# A nanobody against an archaeal universal stress protein

The target is a universal stress protein from Candidatus Jordarchaeia archaeon.

Target sequence: MYRKIMVATDGSEHSVKAVDHAIKLCKSTGAELLAVSVVNMDAFSCMEESDRDVYCKVQNALEKRANDILNDVEKKANKENVLVKKIIQMGDPAEVVVELAKREGADLIVIGTRGLLGVKRVVLGSHAEKIVRWSSVPVLVVR

Starting nanobody, numbered sequentially along its chain: EVQLVESGGGVVQPGGSLRLSCVASRIDISGHFMAWYRQTPGNQRDWLATIVTPELKIYADSVKGRFTVSRDNAKNTVYLQMNSLRPEDTALYYCRDSKYGYWGQGTLVTVSS

The two are predicted to dock like this:
Amino acid sequence: MYRKIMVATDGSEHSVKAVDHAIKLCKSTGAELLAVSVVNMDAFSCMEESDRDVYCKVQNALEKRANDILNDVEKKANKENVLVKKIIQMGDPAEVVVELAKREGADLIVIGTRGLLGVKRVVLGSHAEKIVRWSSVPVLVVR
Amino acid sequence: EVQLVESGGGVVQPGGSLRLSCVASRIDISGHFMAWYRQTPGNQRDWLATIVTPELKIYADSVKGRFTVSRDNAKNTVYLQMNSLRPEDTALYYCRDSKYGYWGQGTLVTVSS
């Protein structure tokens, strides 16, 4: 059914659930896992000249965190004998995920949802919503 | 209009501690990179710390191990816990929203014996 399954993760609680589910799918189908972490600097949008050194330090810290997250995914996948490829890329999470799925030949994208408030569970995070709208392959949203 | 209001500054002896607060109004700072800076007279503002998530915090070498940045998104507030204070930490302390570049008015910290 699937040969290459992509999971996007930022280390959040919801994305960890998505990773666990994607690994189980890869194990049951024999698919390989593409584990993607996107470094999004959009929350650091104001760039005065005095900000450049700080911007670089924050970007480097986010890249290190992304690498640590994907190393943990690799450990989980290896325990289940699932072949994994790790990708870190800068940019908008939704755009990067959709473009990488095409470039890498993924046939399924697995994502988490943003946190739900209180008893309401109808809110889909903005990046997840865009991925569902823009993807040319099936998208599995894990709650 | 958007406001960032720092508080908690004061006079403290060397080796002492202070906790600064920065409350944002008319802007939701959830998901923004929030930072602390300080300034001494005649000098540029020095970056001290940035908080991205509760788990991801970056510090300038001069304060690493002594200062801790944190946030409470429900209160729209960022904190700076300052320990092991030294006379050279005497400055006007500012918080900043790195998403849009807003600055607070600052809170004065004086470390003297």
């Amino acid at each position: 059914m699937y040969r290459k399954i992509m999971v996007a993760t930022d280390g959040s609680e919801h994305s960890v659930k998505a990773v666990d589910h994607a690994i189980k799918l890869c194990k049951s189908t024999g698919a390989e896992l593409l584990a993607v972490s996107v470094v999004n600097m959009d929350a650091f949008s104001c760039m005065e000249e005095s900000d450049r050194d700080v911007y670089c330090k924050v970007q480097n810290a986010l890249e290190k965190r992304a690498n640590d997250i994907l190393n943990d995914v690799e450990k989980k996948a290896n325990k289940e004998n699932v072949l994994v490829k790790k990708i870190i890329q800068m940019g908008d999470p939704a755009e990067v995920v959709v473009e990488l799925a095409k470039r890498e030949g993924a046939d399924l994208i697995v994502i988490g949802t943003r946190g739900l408030l209180g008893v309401k569970r109808v809110v889909l995070g903005s990046h997840a919503e865009k991925i569902v709208r823009w993807s040319s392959v099936p998208v599995l949203v894990v709650r | 209009e958007v406001q960032l209001v720092e508080s908690g500054g004061g006079v403290v002896q060397p080796g002492g501690s202070l906790r600064l607060s920065c409350v944002a109004s008319r802007i939701d700072i959830s998901g923004h990179f929030m930072a602390w800076y300080r300034q001494t007279p005649g000098n540029q503002r020095d970056w001290l710390a940035t908080i991205v998530t509760p788990e991801l915090k970056i510090y300038a070498d001069s304060v690493k191990g002594r200062f801790t940045v944190s946030r409470d998104n429900a209160k729209n507030t960022v904190y700076l816990q300052m320990n092991s204070l030294r006379p050279e930490d005497t400055a006007l302390y500012y918080c900043r929203d790195s998403k849009y570049g807003y600055w607070g008015q600052g809170t004065l910290v004086t470390v003297s014996s």

All structures and binding outcomes here are computational predictions, and none has been measured.

## CDR2 and CDR3

Q: What does T50L+Y100N, in CDR2 and CDR3, do to the starting nanobody?

A: Predicted binding is reduced, so the start remains the reference, the best design so far. Leucine keeps threonine's contact with target V58 and adds target F44. N100 grazes target C46, where tyrosine had no stable partner. These added contacts do not explain the loss.

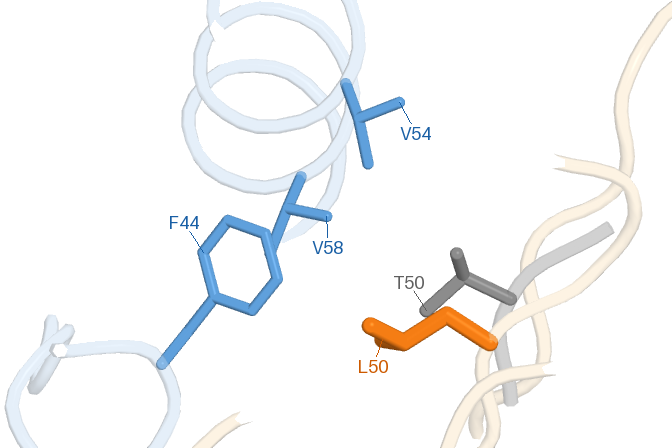
T50L beside target F44, V54 and V58, with the old side chain gray, the new one orange and target residues blue. Only one of the repeated predictions is pictured each time, with dashes for its possible hydrogen bonds; the description keeps to bonds found in a majority of the models.

Q: How does S98L, in CDR3, fare?

A: It gives a predicted gain and becomes the reference. Like serine, leucine rests against target F44 and forms a backbone hydrogen bond with target S45, and it adds another to target C46. The larger, nonpolar side chain probably covers the aromatic ring better.

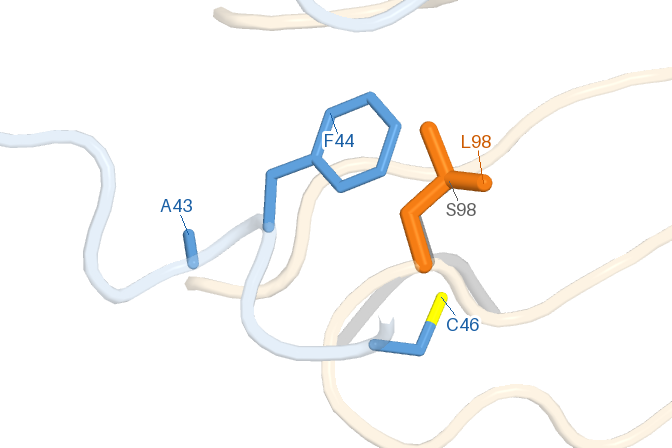
S98L with target A43, F44 and C46.

Q: What follows from adding V52L+P54G+G101D, across CDR2 and CDR3?

A: Predicted binding is improved, and all three replacements are carried forward. Valine touched target L62, while the longer leucine also reaches target V58. G54 brushes target R65, and D101 settles against target C46. Binder T53 gains hydrogen bonds to target R65, although binder R96 loses its salt bridge to target E48. Glycine may let the loop adjust, but no replacement can be credited alone.

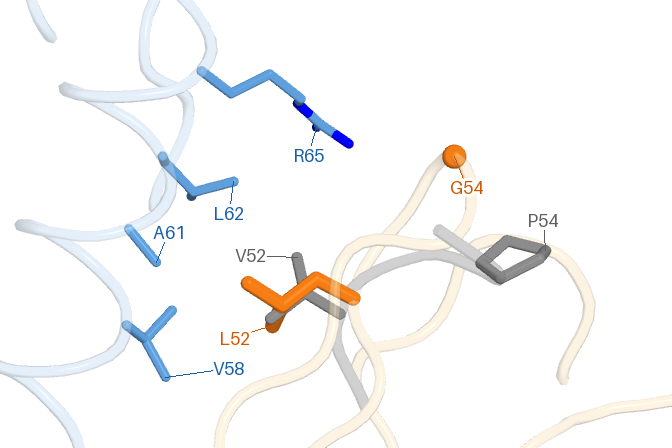
V52L and P54G with target V58, A61, L62 and R65.

## CDR1 and the neighboring loops

Q: What is the effect of F33I+T53P+I58V, in CDR1 and CDR2?

A: A large predicted loss. Binder F33 spans target A43, F44, V58 and L62, whereas isoleucine reaches only F44. P53 keeps just the backbone hydrogen bond to target R65, and valine at binder position 58 only skims the target helix. Losing the ring is a plausible cause, though this variant cannot isolate it.

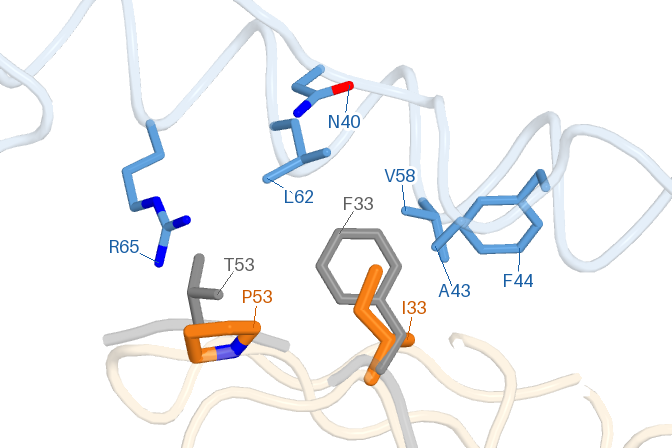
F33I and T53P with target A43, F44, V58, L62 and R65.

Q: How does F33P+G54D+L98H, with one replacement in each CDR, compare with the reference?

A: It is far less likely to bind, by the model. Proline retains target A43 and F44 but gives up V58 and L62. H98 touches target F44 and M47 without leucine's backbone bond to S45. D54 forms a salt bridge with target R65, while binder T53 loses its bonds there. The new charge pair evidently cannot offset the rest.

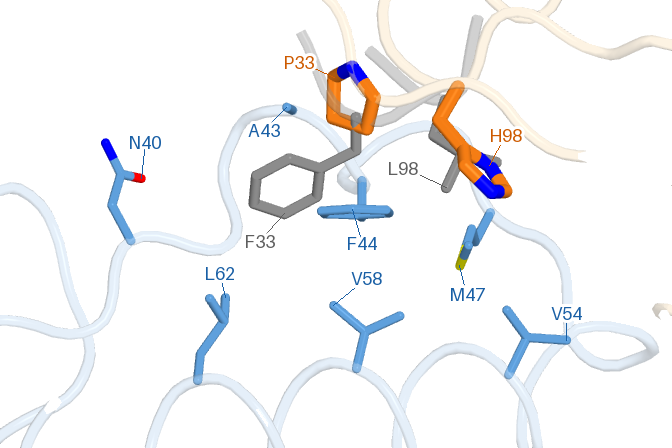
F33P and L98H with target A43, F44, M47, V58 and L62.

Q: What does F33V do by itself?

A: Predicted binding is sharply reduced. Valine also holds target A43 and F44 while falling short of V58 and L62, and hydrogen bonds from binder T53 and L98 disappear. This single replacement suggests that being nonpolar is insufficient here: the side chain needs the reach to join the target's loop and helix.

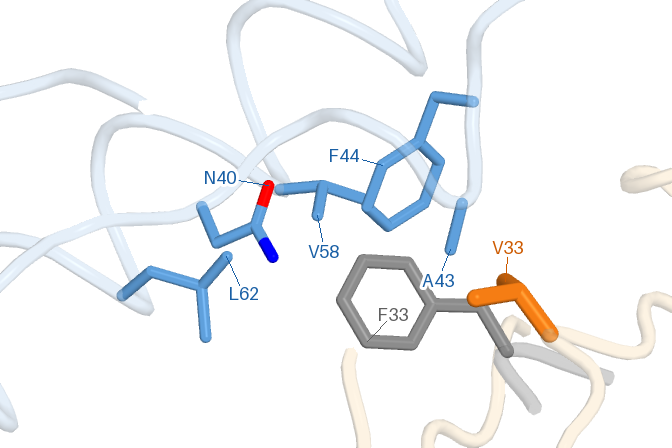
F33V with target A43, F44, V58 and L62.

Q: What about D28S+I58V, in CDR1 and CDR2?

A: Predicted binding is essentially unchanged, and the reference stays. Neither residue at binder position 28 engages the target steadily. Valine touches target K57 and V58 more lightly than isoleucine did, while binder T50 regains target V58. A slightly shorter nonpolar side chain seems acceptable.

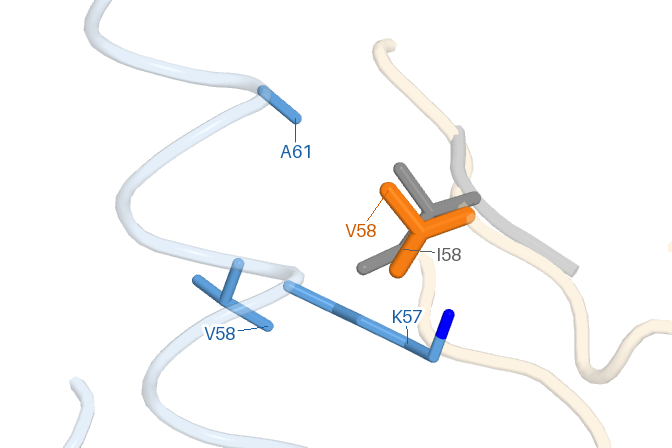
I58V with target K57, V58 and A61.

Q: How does the CDR1 pair S30R+H32K perform?

A: It is predicted to be advantageous and joins the reference. R30 just reaches target V119, where serine had no stable contact, and binder position 32 stays uninvolved. Elsewhere, binder K99 gains a salt bridge to target D42, and binder D101 moves from target C46 to M47. The benefit may be indirect, perhaps from added positive charge near an acidic target loop.

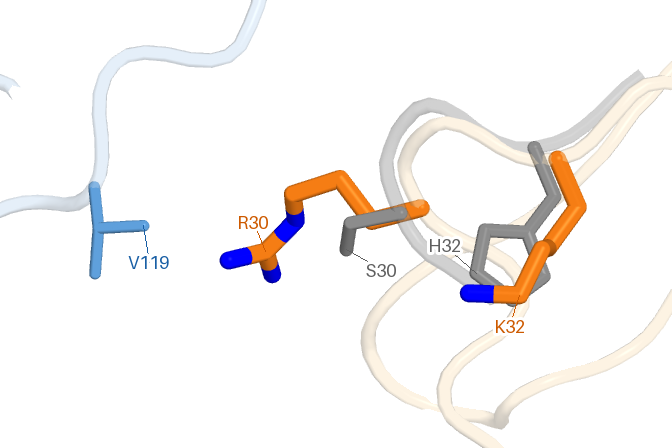
S30R and H32K with target V119.

## The target's loop and helix

Q: What happens with G54Q+D97S+L98K, in CDR2 and CDR3?

A: The predicted loss is large. The model cannot place this variant reliably, so its contacts are unknown. In the reference, G54 and D97 lightly touch target R65 and A43 respectively, and L98 lies against target F44. A charged lysine may suit that ring poorly, but the other replacements could also matter.

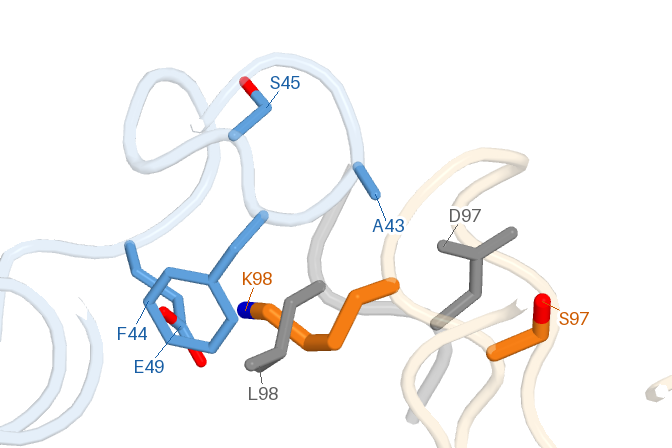
L98K and D97S with target A43, F44, S45 and E49.

Q: And G54S+I58V+Y100D, in the same loops?

A: Predicted binding is reduced. S54 meets target L116, binder T53 loses its hydrogen bonds to target R65, and valine keeps target K57 but not target V58. Binder position 100 still has no steady partner. Since I58V was tolerated earlier, G54S or Y100D is the likelier cause.

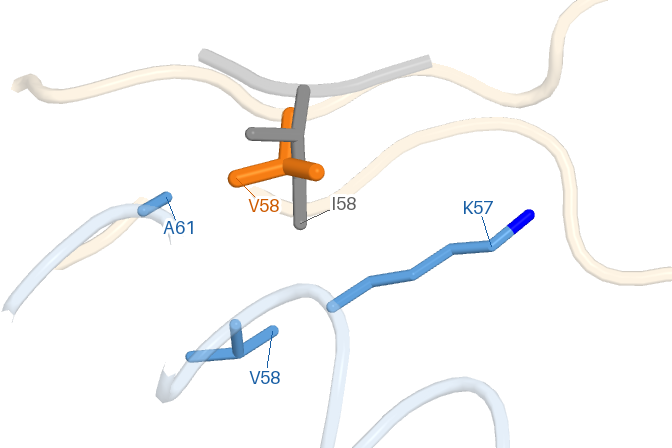
I58V beside target K57, V58 and A61.

Q: What does I58E alone do in CDR2?

A: It makes the nanobody less likely to bind, by the model. Isoleucine lay against target K57 and V58, whereas glutamate touches target A61 and forms no salt bridge with the lysine. This site appears to reward nonpolar packing despite the nearby positive charge.

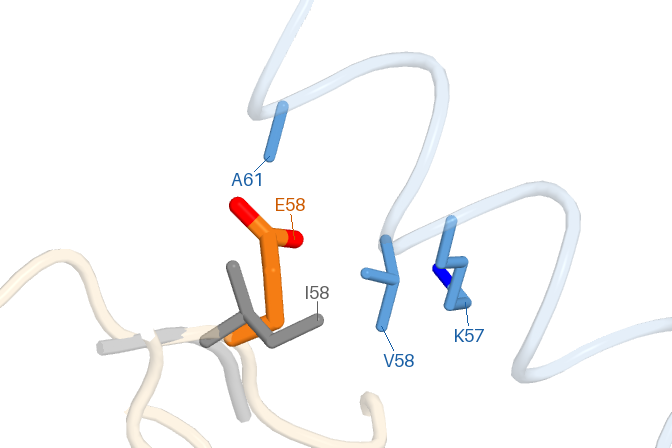
I58E with target K57, V58 and A61.

Q: How does T53P, in CDR2, fare on its own?

A: It is predicted to be tolerated, with no gain, so threonine stays. Proline loses the side-chain hydrogen bond to target R65 but preserves the backbone bond and the contact with target L117. The hydroxyl therefore looks dispensable, which further implicates F33I in the earlier triple replacement.

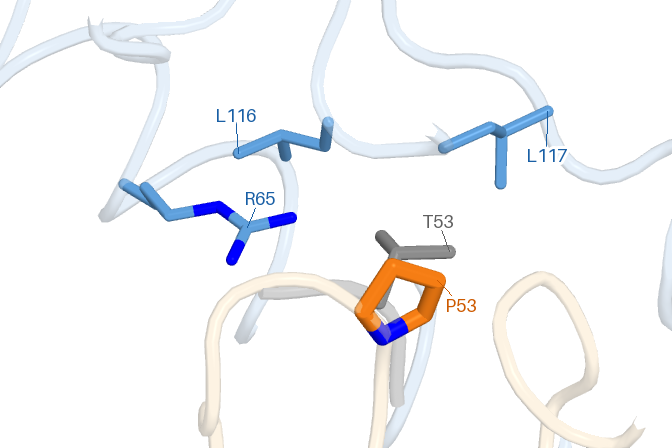
T53P with target R65, L116 and L117.

Q: What is the result of I58G?

A: A large predicted loss, with no dependable bound arrangement. Glycine removes the side chain that covered target K57 and V58 and makes the backbone more flexible. With valine tolerated and glutamate unfavorable, this position seems to need some nonpolar bulk.

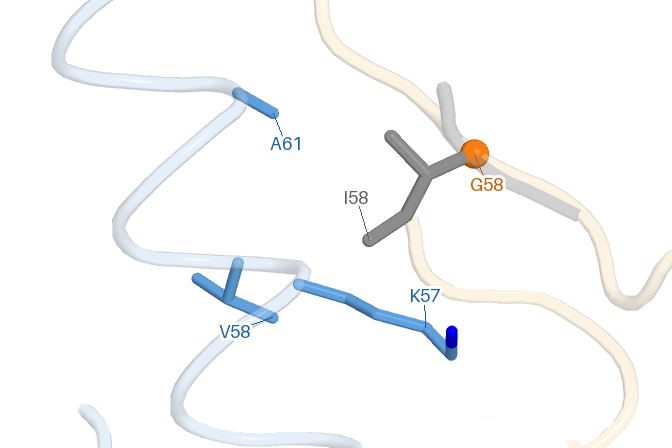
I58G laid onto the reference's pose, with target K57, V58 and A61.

## Around target D42, D51 and R65

Q: What does R30V+T53N+K99N, spanning all three CDRs, bring?

A: Predicted binding is greatly reduced. Binder K99 made a salt bridge to target D42 and hydrogen bonds to target D42, A43 and S45, but asparagine merely rests on A43. N53 trades target R65 and L117 for a bond to the backbone of L116, and V30 loses target V119. The lysine's network probably matters, although CDR2 packing also erodes.

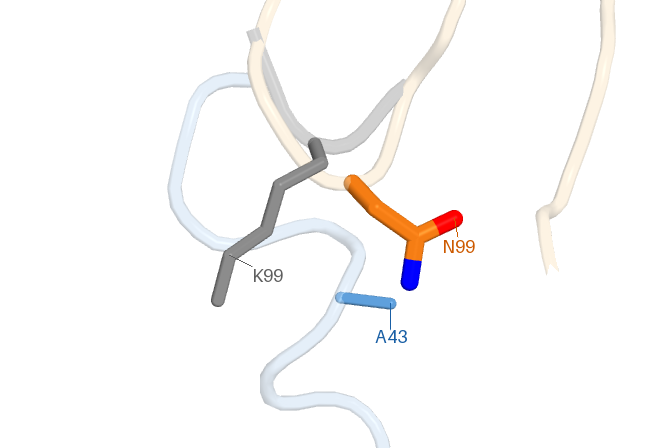
K99N with target A43, the old binder laid onto the new pose.

Q: How does R30W+L52V+K99A compare with the reference?

A: It is predicted to be very damaging. Alanine keeps the backbone bonds to target A43 and S45 but cannot bond to D42. V52 barely reaches target V58 and L62, W30 grazes target R114 instead of V119, and binder T53 and L56 let go of target R65. Lost charge pairing and looser packing may both contribute.

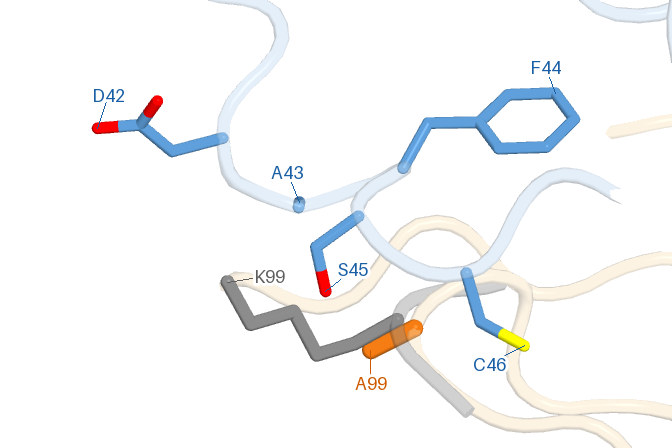
K99A with target D42, A43, F44, S45 and C46.

Q: What comes of R30I+R96Y, in CDR1 and CDR3?

A: The variant is much less likely to bind, by the model. Binder R96 formed a salt bridge with target D51, whereas neutral tyrosine only brushes target C46. I30 has no steady contact. The nanobody shifts, separating its F33 from target V58 and breaking hydrogen bonds from its L98 and K99. The salt bridge may help set its orientation.

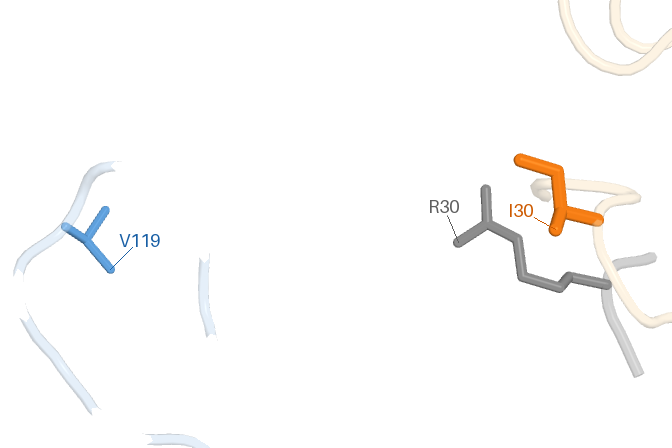
R30I with target V119.

Q: What is the effect of L52R+T53S+L56M, all in CDR2?

A: Predicted binding is strongly reduced. Arginine only skims target N40 and L62, where leucine fitted against target V58 and L62. S53 loses target R65 and L117, while M56 keeps target R65 and exchanges A61 for L62. A charge on this nonpolar patch is a likely problem, though it is not tested separately.

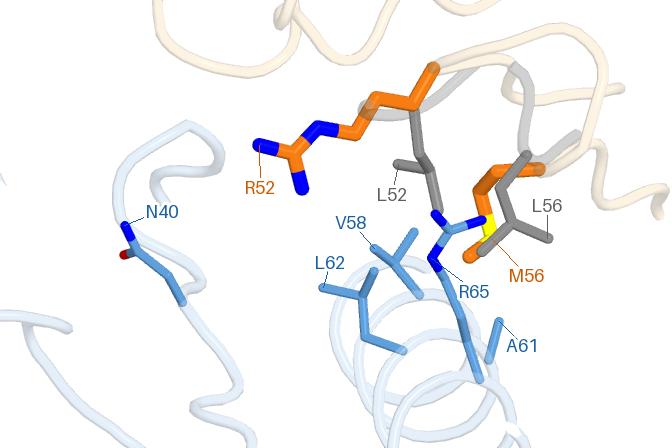
L56M and L52R with target N40, V58, A61, L62 and R65.

Q: What does R96P alone do in CDR3?

A: It brings a large predicted loss. The salt bridge to target D51 vanishes, along with hydrogen bonds from binder L98 and K99 to target S45, D42 and A43. Proline may distort the loop, but both replacements tried here remove the positive charge, suggesting that it matters too.

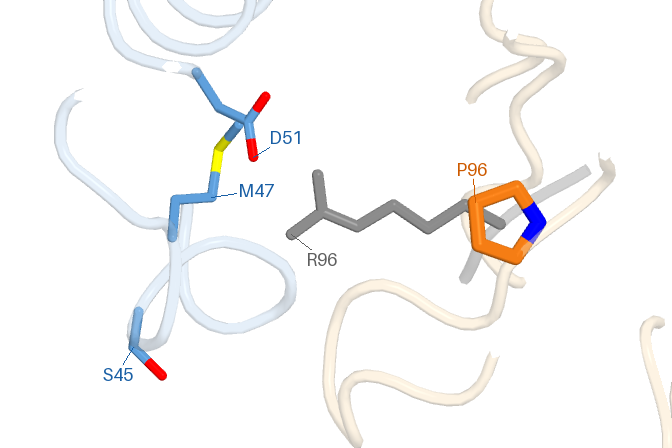
R96P with target S45, M47 and D51.

## The interface as a whole

The best design carries S30R+H32K+V52L+P54G+S98L+G101D, and its predicted binding is greatly improved over the start.

Final sequence: EVQLVESGGGVVQPGGSLRLSCVASRIDIRGKFMAWYRQTPGNQRDWLATILTGELKIYADSVKGRFTVSRDNAKNTVYLQMNSLRPEDTALYYCRDLKYDYWGQGTLVTVSS

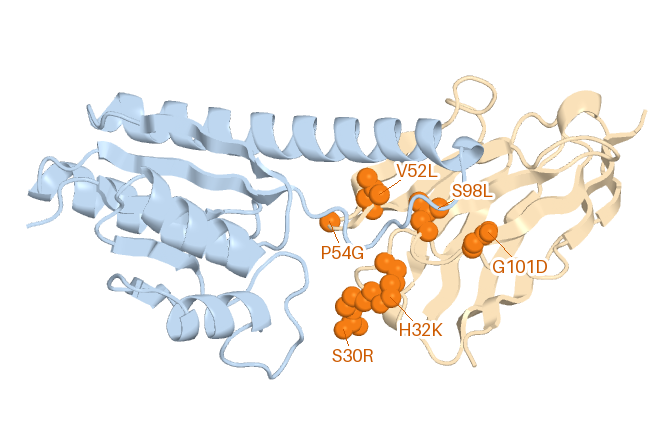
The final complex, with the target pale blue, the binder pale orange and side chains that differ from the start as orange spheres.

The predictions favor a nonpolar center built on binder F33, whose ring spans target A43, F44, V58 and L62. Around it, they favor leucines at binder positions 52 and 98, and isoleucine or valine at 58. Binder L56 and the untested framework residue W47 also cover the target helix.

They also favor long, positive side chains at binder R96 and K99, facing target D51 and D42, and backbone hydrogen bonds from CDR3 to target A43 and S45. Binder position 53 accepts threonine or proline, both of which keep a backbone bond to target R65. Binder R30 and K32 are supported only as a pair, and L52, G54 and D101 as a group.

By these predictions, the binder changes to avoid are shrinking F33, putting glutamate or glycine at 58 and replacing R96. On the less direct evidence of combined replacements, it is also best to retain K99 and keep charges out of positions 52 and 98.